# Fitting a nanobody to a DUF1573 domain

A glutamate stands out at this site, the only charged residue on its strands, with proline-rich loops making up much of the remainder. The target was a DUF1573 domain-containing protein from the Bacteroidota/Chlorobiota group, possibly just one domain of it, and the binder was a 116-residue nanobody. Every structure and binding effect described here was computed, and none was measured.

Target sequence: MKKIMIAASLVISMFACQKNAEEDKKQETANNAENPGTTVSTTNNNSQAPKAVIKFENPVFDFGEVAEGDKVKHVYKFTNEGKNPLIIEEAKPSCGCTVPTFPKEPIAPGATAEIVAEFDSNGKPGDQNKTITITANTEPTTTQLTLKGKVKAKNPQMQDISKFKGPIKQ

Starting nanobody: EVQLQASGGGLVQAGGSLRLSCAASRSNFPIYFMGWYRQAPGKQRELVASIFKKGKIFYPDSVKGRFAISRDNAENTVYLQMNSLKPEDTAVYYCNTLVRGFREFWGQGTQVTVSS

Structure prediction before any mutation:
């Protein structure tokens, strides 16, 4: 029954880091022309979509100090300062953050929109520095958002509790 | 793959109207975004109208109030109604759509010429 433990877990962890970002893009249902026999011709249109300009009001959020177990939610506001629609293809979190919510529709020139991120501090005491990488039709194509702060251990003991609570060695 | 075909261009006098259409060749793909762009000789291609999957519409100031985009989802076709045309609207008009990976598919252009 257990062998399996999938211990396999093998690696989940390291593998998971970036990939925990469930791919929002998959939500979009594959209309990704590629699938239905499309593919093609376009091969590399990624070479030049019309470019937009994404401007975040505050790309770095410092949540200060929270207790372990708290969930930190933050809204990153941005404006498309360019002359073309801004299209966000992907918002990938680093380990420890949930997948961000971001606009799936293009953002018109001059319009403001938001990316919402949440960090669950459970099991993650200490200093945190998490990032979200936004991929969009901008130059450069990636923009990084930061969520940082300190998580106060629920049982300060990660080092000490064994001394305080007693006895415990427990 | 998506193939796009724009049509409906022609010669029209200033103040006149013209209606362009752009049909997508594959009906089993969802259209997330379709846009109309134009390019006059010697100028860069510029966006003149767009419509998003949920129906949100955008126009730049240069055509706002004169151009109207609409969509027939059942036919995967968008239309561009152009009213109060001016000589500076003379250009080749292209439609496009956008899919994941920044892949854009462009139709062949249709010429619009507005005489004074």

Numbering runs sequentially along each chain, without an antibody scheme. Each mutant was made from the working design, the best so far, and compared with it. The starting nanobody had no reliable placement on the target.

## K56V/R103T

Given K56V/R103T, the binder was predicted to bind the target no differently. The substitutions removed positive charges from CDR2 and CDR3, but the nanobody still found no settled position, and both were dropped.

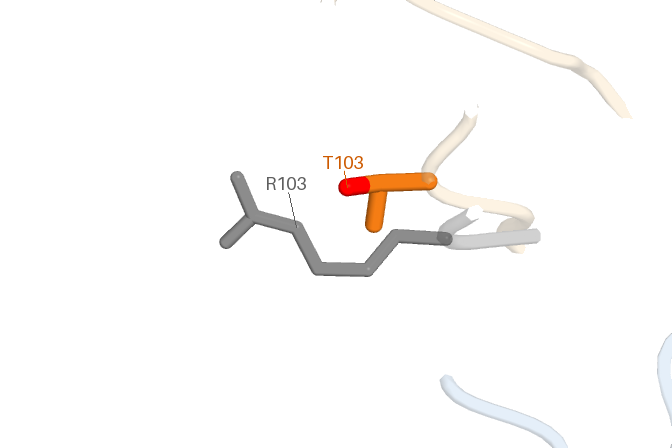
R103T, with the old binder laid onto the new pose and no target residue near enough to draw; in close-ups the old side chain is gray, the new one orange and target residues blue. In every panel, a dashed line is a polar contact in that particular model; some don't hold up in repeat predictions, and the text doesn't count them.

## Y32K

I'd call Y32K neutral for predicted binding. It exchanged a CDR1 aromatic ring for a flexible, positive side chain that made no consistent contact with the target. The tyrosine stayed.

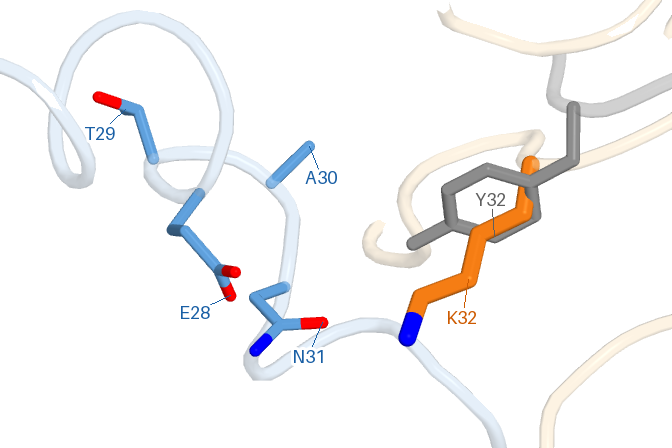
Y32K with target residues E28, T29, A30 and N31.

## Y32W/K54E

Our model estimated that Y32W/K54E left binding about unchanged. Where there had been no dependable contacts, W32 in CDR1 now lay against target I87 and P106, and E54 in CDR2 against target E105. Tryptophan suits such nonpolar partners, but adjacent glutamates tend to repel, so the effects may have offset each other. Neither substitution was kept.

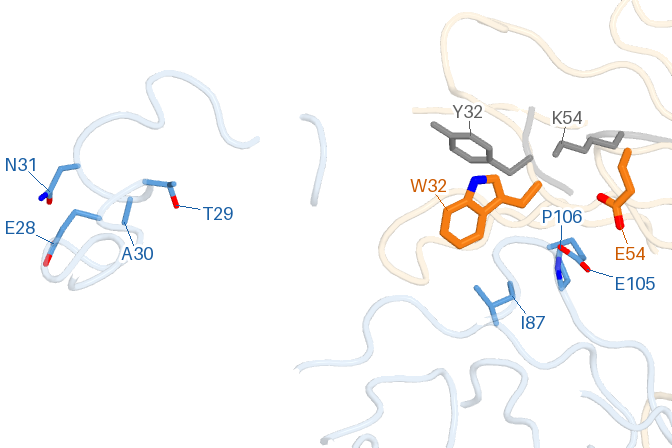
Y32W/K54E with target residues including I87, E105 and P106.

## Y32R

With Y32R in place, the binder matched the working design in predicted binding. Like lysine, arginine found no lasting partner on the target. A positive charge here was apparently not enough to anchor the nanobody.

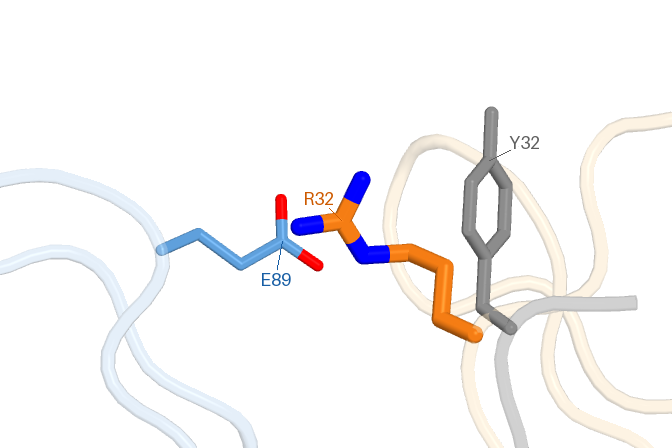
Y32R with target E89, the old binder laid onto the new pose.

## F102A

After F102A, predicted affinity held about level. Cutting this CDR3 ring back to a methyl group left the binding mode as uncertain as before, so removing bulk was not sufficient by itself.

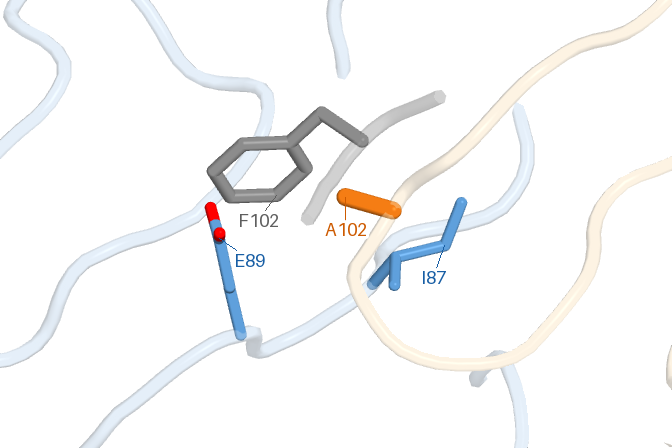
F102A with target I87 and E89, the old binder laid onto the new pose.

## R26V

Following R26V, the binder was expected to bind about as strongly as before. A small branched side chain replaced a long, charged one in CDR1, but no trustworthy pose emerged, and the arginine was retained.

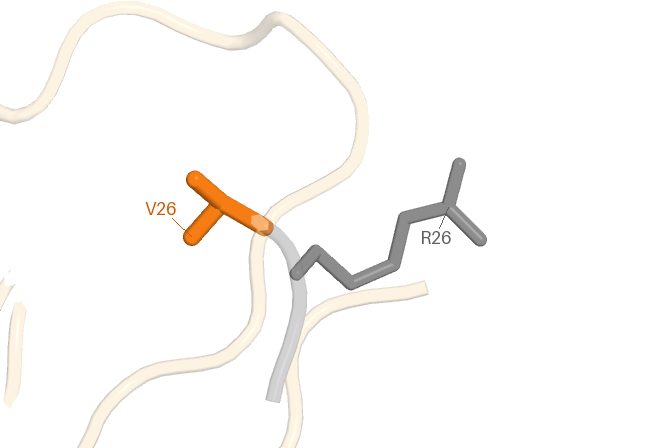
R26V, the old binder laid onto the new pose, with no target residue near enough to draw.

## F58G/F105L

Given F58G/F105L, the binder was predicted to bind much as it had. The mutant lost aromatic rings from CDR2 and CDR3. With neither design placed convincingly, the tie said little about what those rings could do in a formed interface.

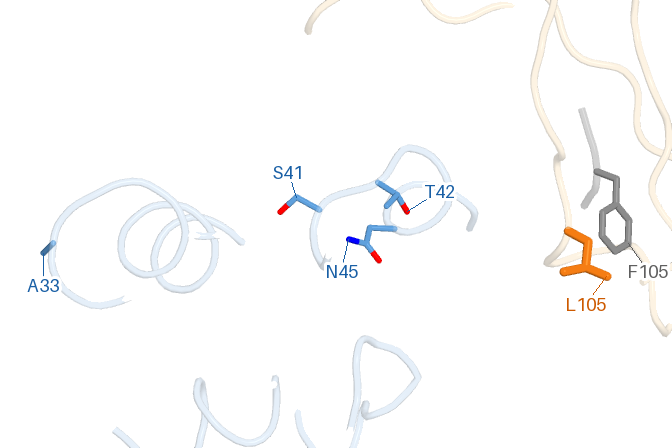
F105L with target residues A33, S41, T42 and N45.

## N28Y/F102E

I'd call N28Y/F102E a draw for predicted binding. Adding a ring to CDR1 while replacing one with a carboxylate in CDR3 left the placement unresolved, and neither change went forward.

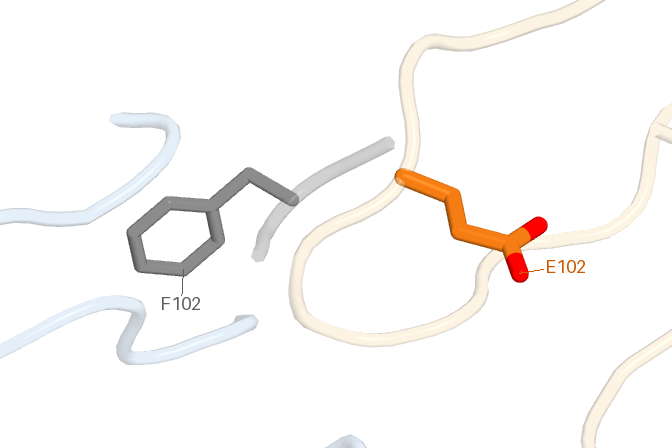
F102E, the old binder laid onto the new pose, with no target residue near enough to draw.

## F33D/F52W

Our model estimated that F33D/F52W diminished binding. The pair put a charge in place of a hydrophobic CDR1 ring and enlarged a ring in CDR2. With no reliable pose before or after, contacts could not explain the loss, and both phenylalanines stayed.

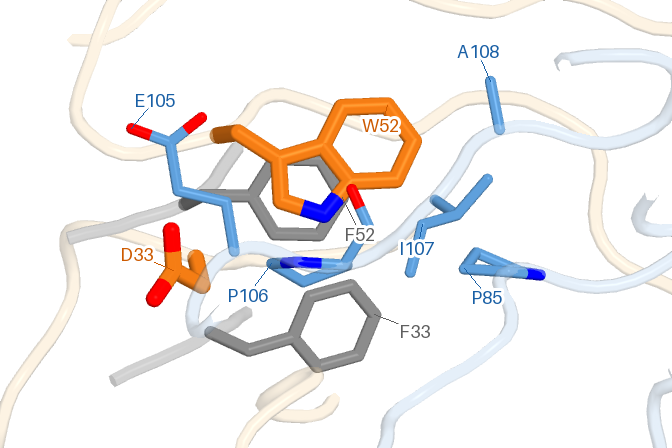
F33D/F52W with target residues P85, E105, P106, I107 and A108.

## F102L

With F102L in place, the binder far outperformed the working design in predicted binding. The previously unplaced nanobody now had a defined pose. L102 in CDR3 nestled against target I87, E89, A136 and N137, and its backbone hydrogen-bonded to E89.

That bond needs no particular side chain, so I would infer that leucine's shape let the loop seat. Phenylalanine may have been too broad and rigid, and alanine too small to fill the space. Glutamate, tried only alongside N28Y, would have brought a like charge near E89. This mutant became the working design.

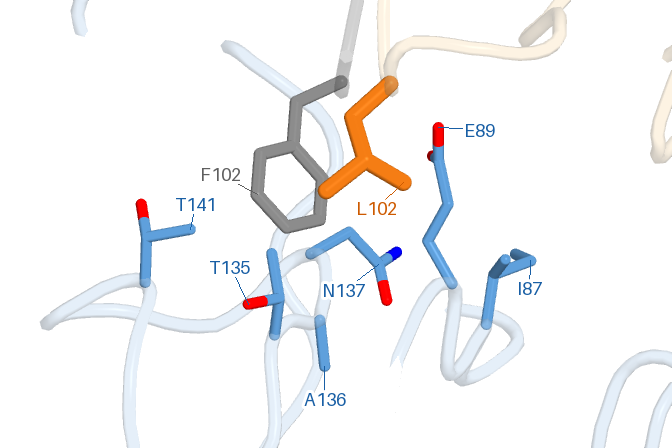
F102L with target I87, E89, T135, A136, N137 and T141, the old binder laid onto the new pose.

## Y32R/S50V

As a result of Y32R/S50V, predicted affinity decreased. In the working design, binder Y32 rested on target I87 and E89 and hydrogen-bonded to E89. Arginine formed a salt bridge with E89 and a hydrogen bond to the backbone of target K104, but gave up the packing. In CDR2, V50 pressed against target P85, which serine had only grazed. The pose shifted, bringing framework Y37 onto target P50.

Once the nanobody was seated, a ring over I87 may have been worth more than an exposed salt bridge, although the valine could also have been responsible. The pair was discarded.

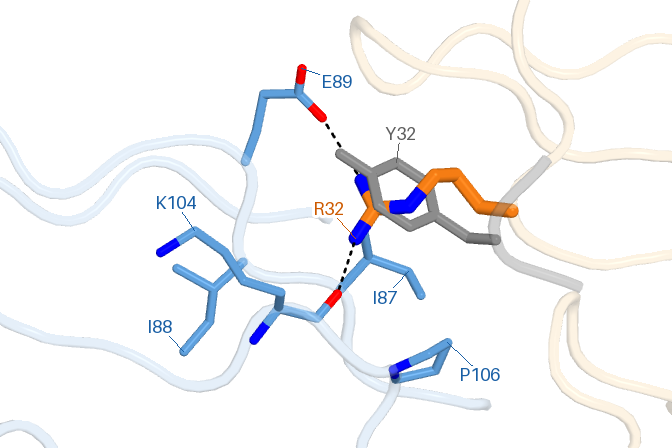
Y32R with target residues I87, I88, E89, K104 and P106.

## E104Y

Following E104Y, the binder was expected to bind about as strongly as before. The CDR3 glutamate had lain against target A49 and P50. Tyrosine kept those partners and added hydrogen bonds to the P50 backbone and to target N137, while a shift in pose again put binder Y37 on P50. The new bonds may simply have replaced bonds to water. The working design was unchanged.

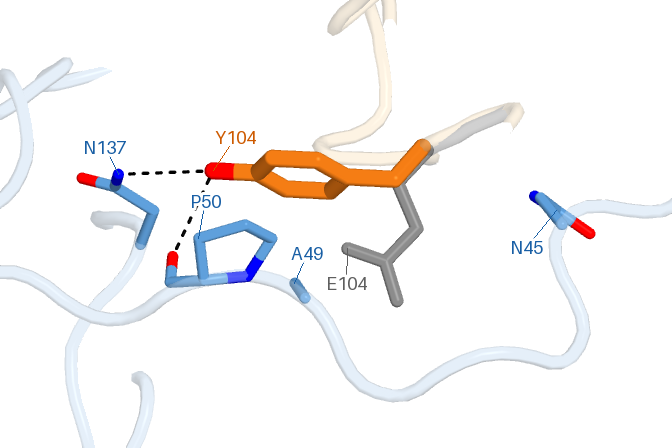
E104Y with target N45, A49, P50 and N137, the old binder laid onto the new pose.

## F52Y/R100Y

Given F52Y/R100Y, the binder was predicted to bind far worse. F52 in CDR2 had covered target P85, P106 and A108, whereas R100 in CDR3 only brushed E89. The mutant no longer had a dependable pose. An added hydroxyl might fit poorly against that nonpolar patch, but a ring at position 100 might equally have disturbed CDR3. Neither was kept.

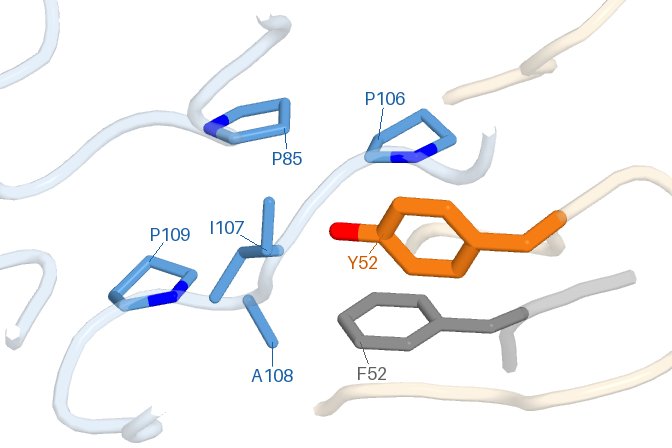
F52Y with target residues P85, P106, I107, A108 and P109.

## Y32K/S50R

I'd call Y32K/S50R a heavy loser for predicted binding. Binder Y32 had supplied packing on target I87 and a hydrogen bond to E89, and S50 had sat at the edge of P85. With both replaced, the defined pose disappeared. Losing the ring, crowding a long cation against the proline, or both could account for this. The mutant was set aside.

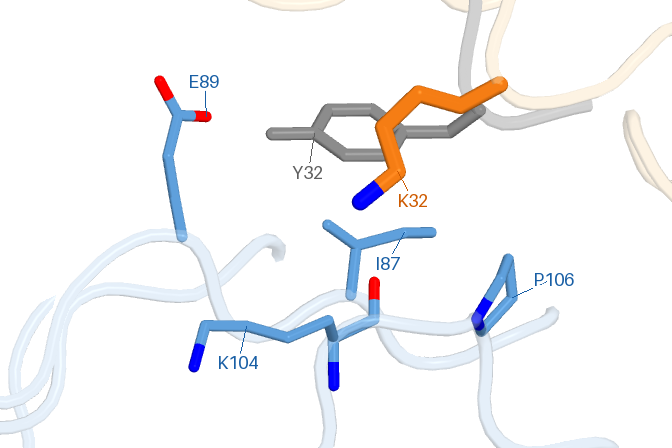
Y32K with target I87, E89, K104 and P106, the mutant laid onto the earlier design's pose.

## F58Y/E104D

Our model estimated that F58Y/E104D boosted binding. Y58 in CDR2 lay on target A108 and P109, as phenylalanine had, and D104 in CDR3 kept the glutamate's contacts with A49 and P50. The pose shifted, and binder F33 gained packing on target P50.

The shorter acid may have let that loop settle closer, but the unchanged partners offered little explanation, and neither substitution was tested alone. Both were carried forward.

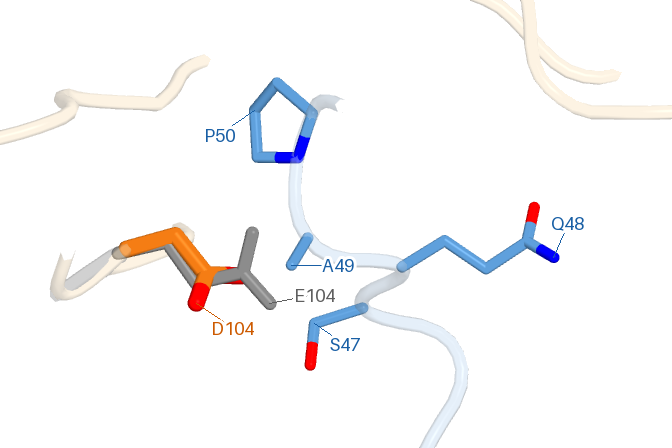
E104D with target S47, Q48, A49 and P50, the old binder laid onto the new pose.

## The resulting design

The best design overall carried F58Y/F102L/E104D. It had a confidently modelled interface and was predicted to bind far better than the starting nanobody.

Final nanobody: EVQLQASGGGLVQAGGSLRLSCAASRSNFPIYFMGWYRQAPGKQRELVASIFKKGKIYYPDSVKGRFAISRDNAENTVYLQMNSLKPEDTAVYYCNTLVRGLRDFWGQGTQVTVSS

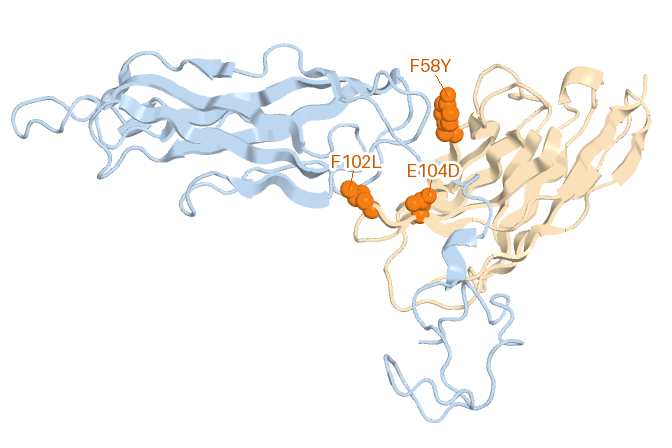
The whole final complex, with the target pale blue, the binder pale orange and side chains that differ from the start shown as orange spheres.

## What this target wants

Above all, the predictions favored a medium-sized aliphatic side chain at binder position 102, where leucine fitted against target I87, E89, A136 and N137. Target E89 took hydrogen bonds from the backbones of G101 and L102 and from Y32, while binder Y32, F33 and L98 also covered I87.

The proline-rich loops were met largely by rings. Binder F33 lay on P50 and P85, F52 on P85, P106 and A108, Y58 on A108 and P109, and W106 on P50, with framework L47 adding to the cover of P85. Binder K54 supplied a salt bridge to target E105, and Y37 a hydrogen bond to N84. Position 104 was more permissive, with glutamate, tyrosine and aspartate all resting on A49 and P50.

The predictions favored keeping tyrosine at 32, serine at 50 and phenylalanine at 33 and 52. They argued against trading the ring at 32 for a cation, enlarging 50 or 52, or putting an acid at 33, though each warning came from paired substitutions. Extra hydrogen bonds or a new salt bridge did not guarantee stronger predicted binding, and the largest gain appeared to come from a nonpolar side chain of suitable size and shape.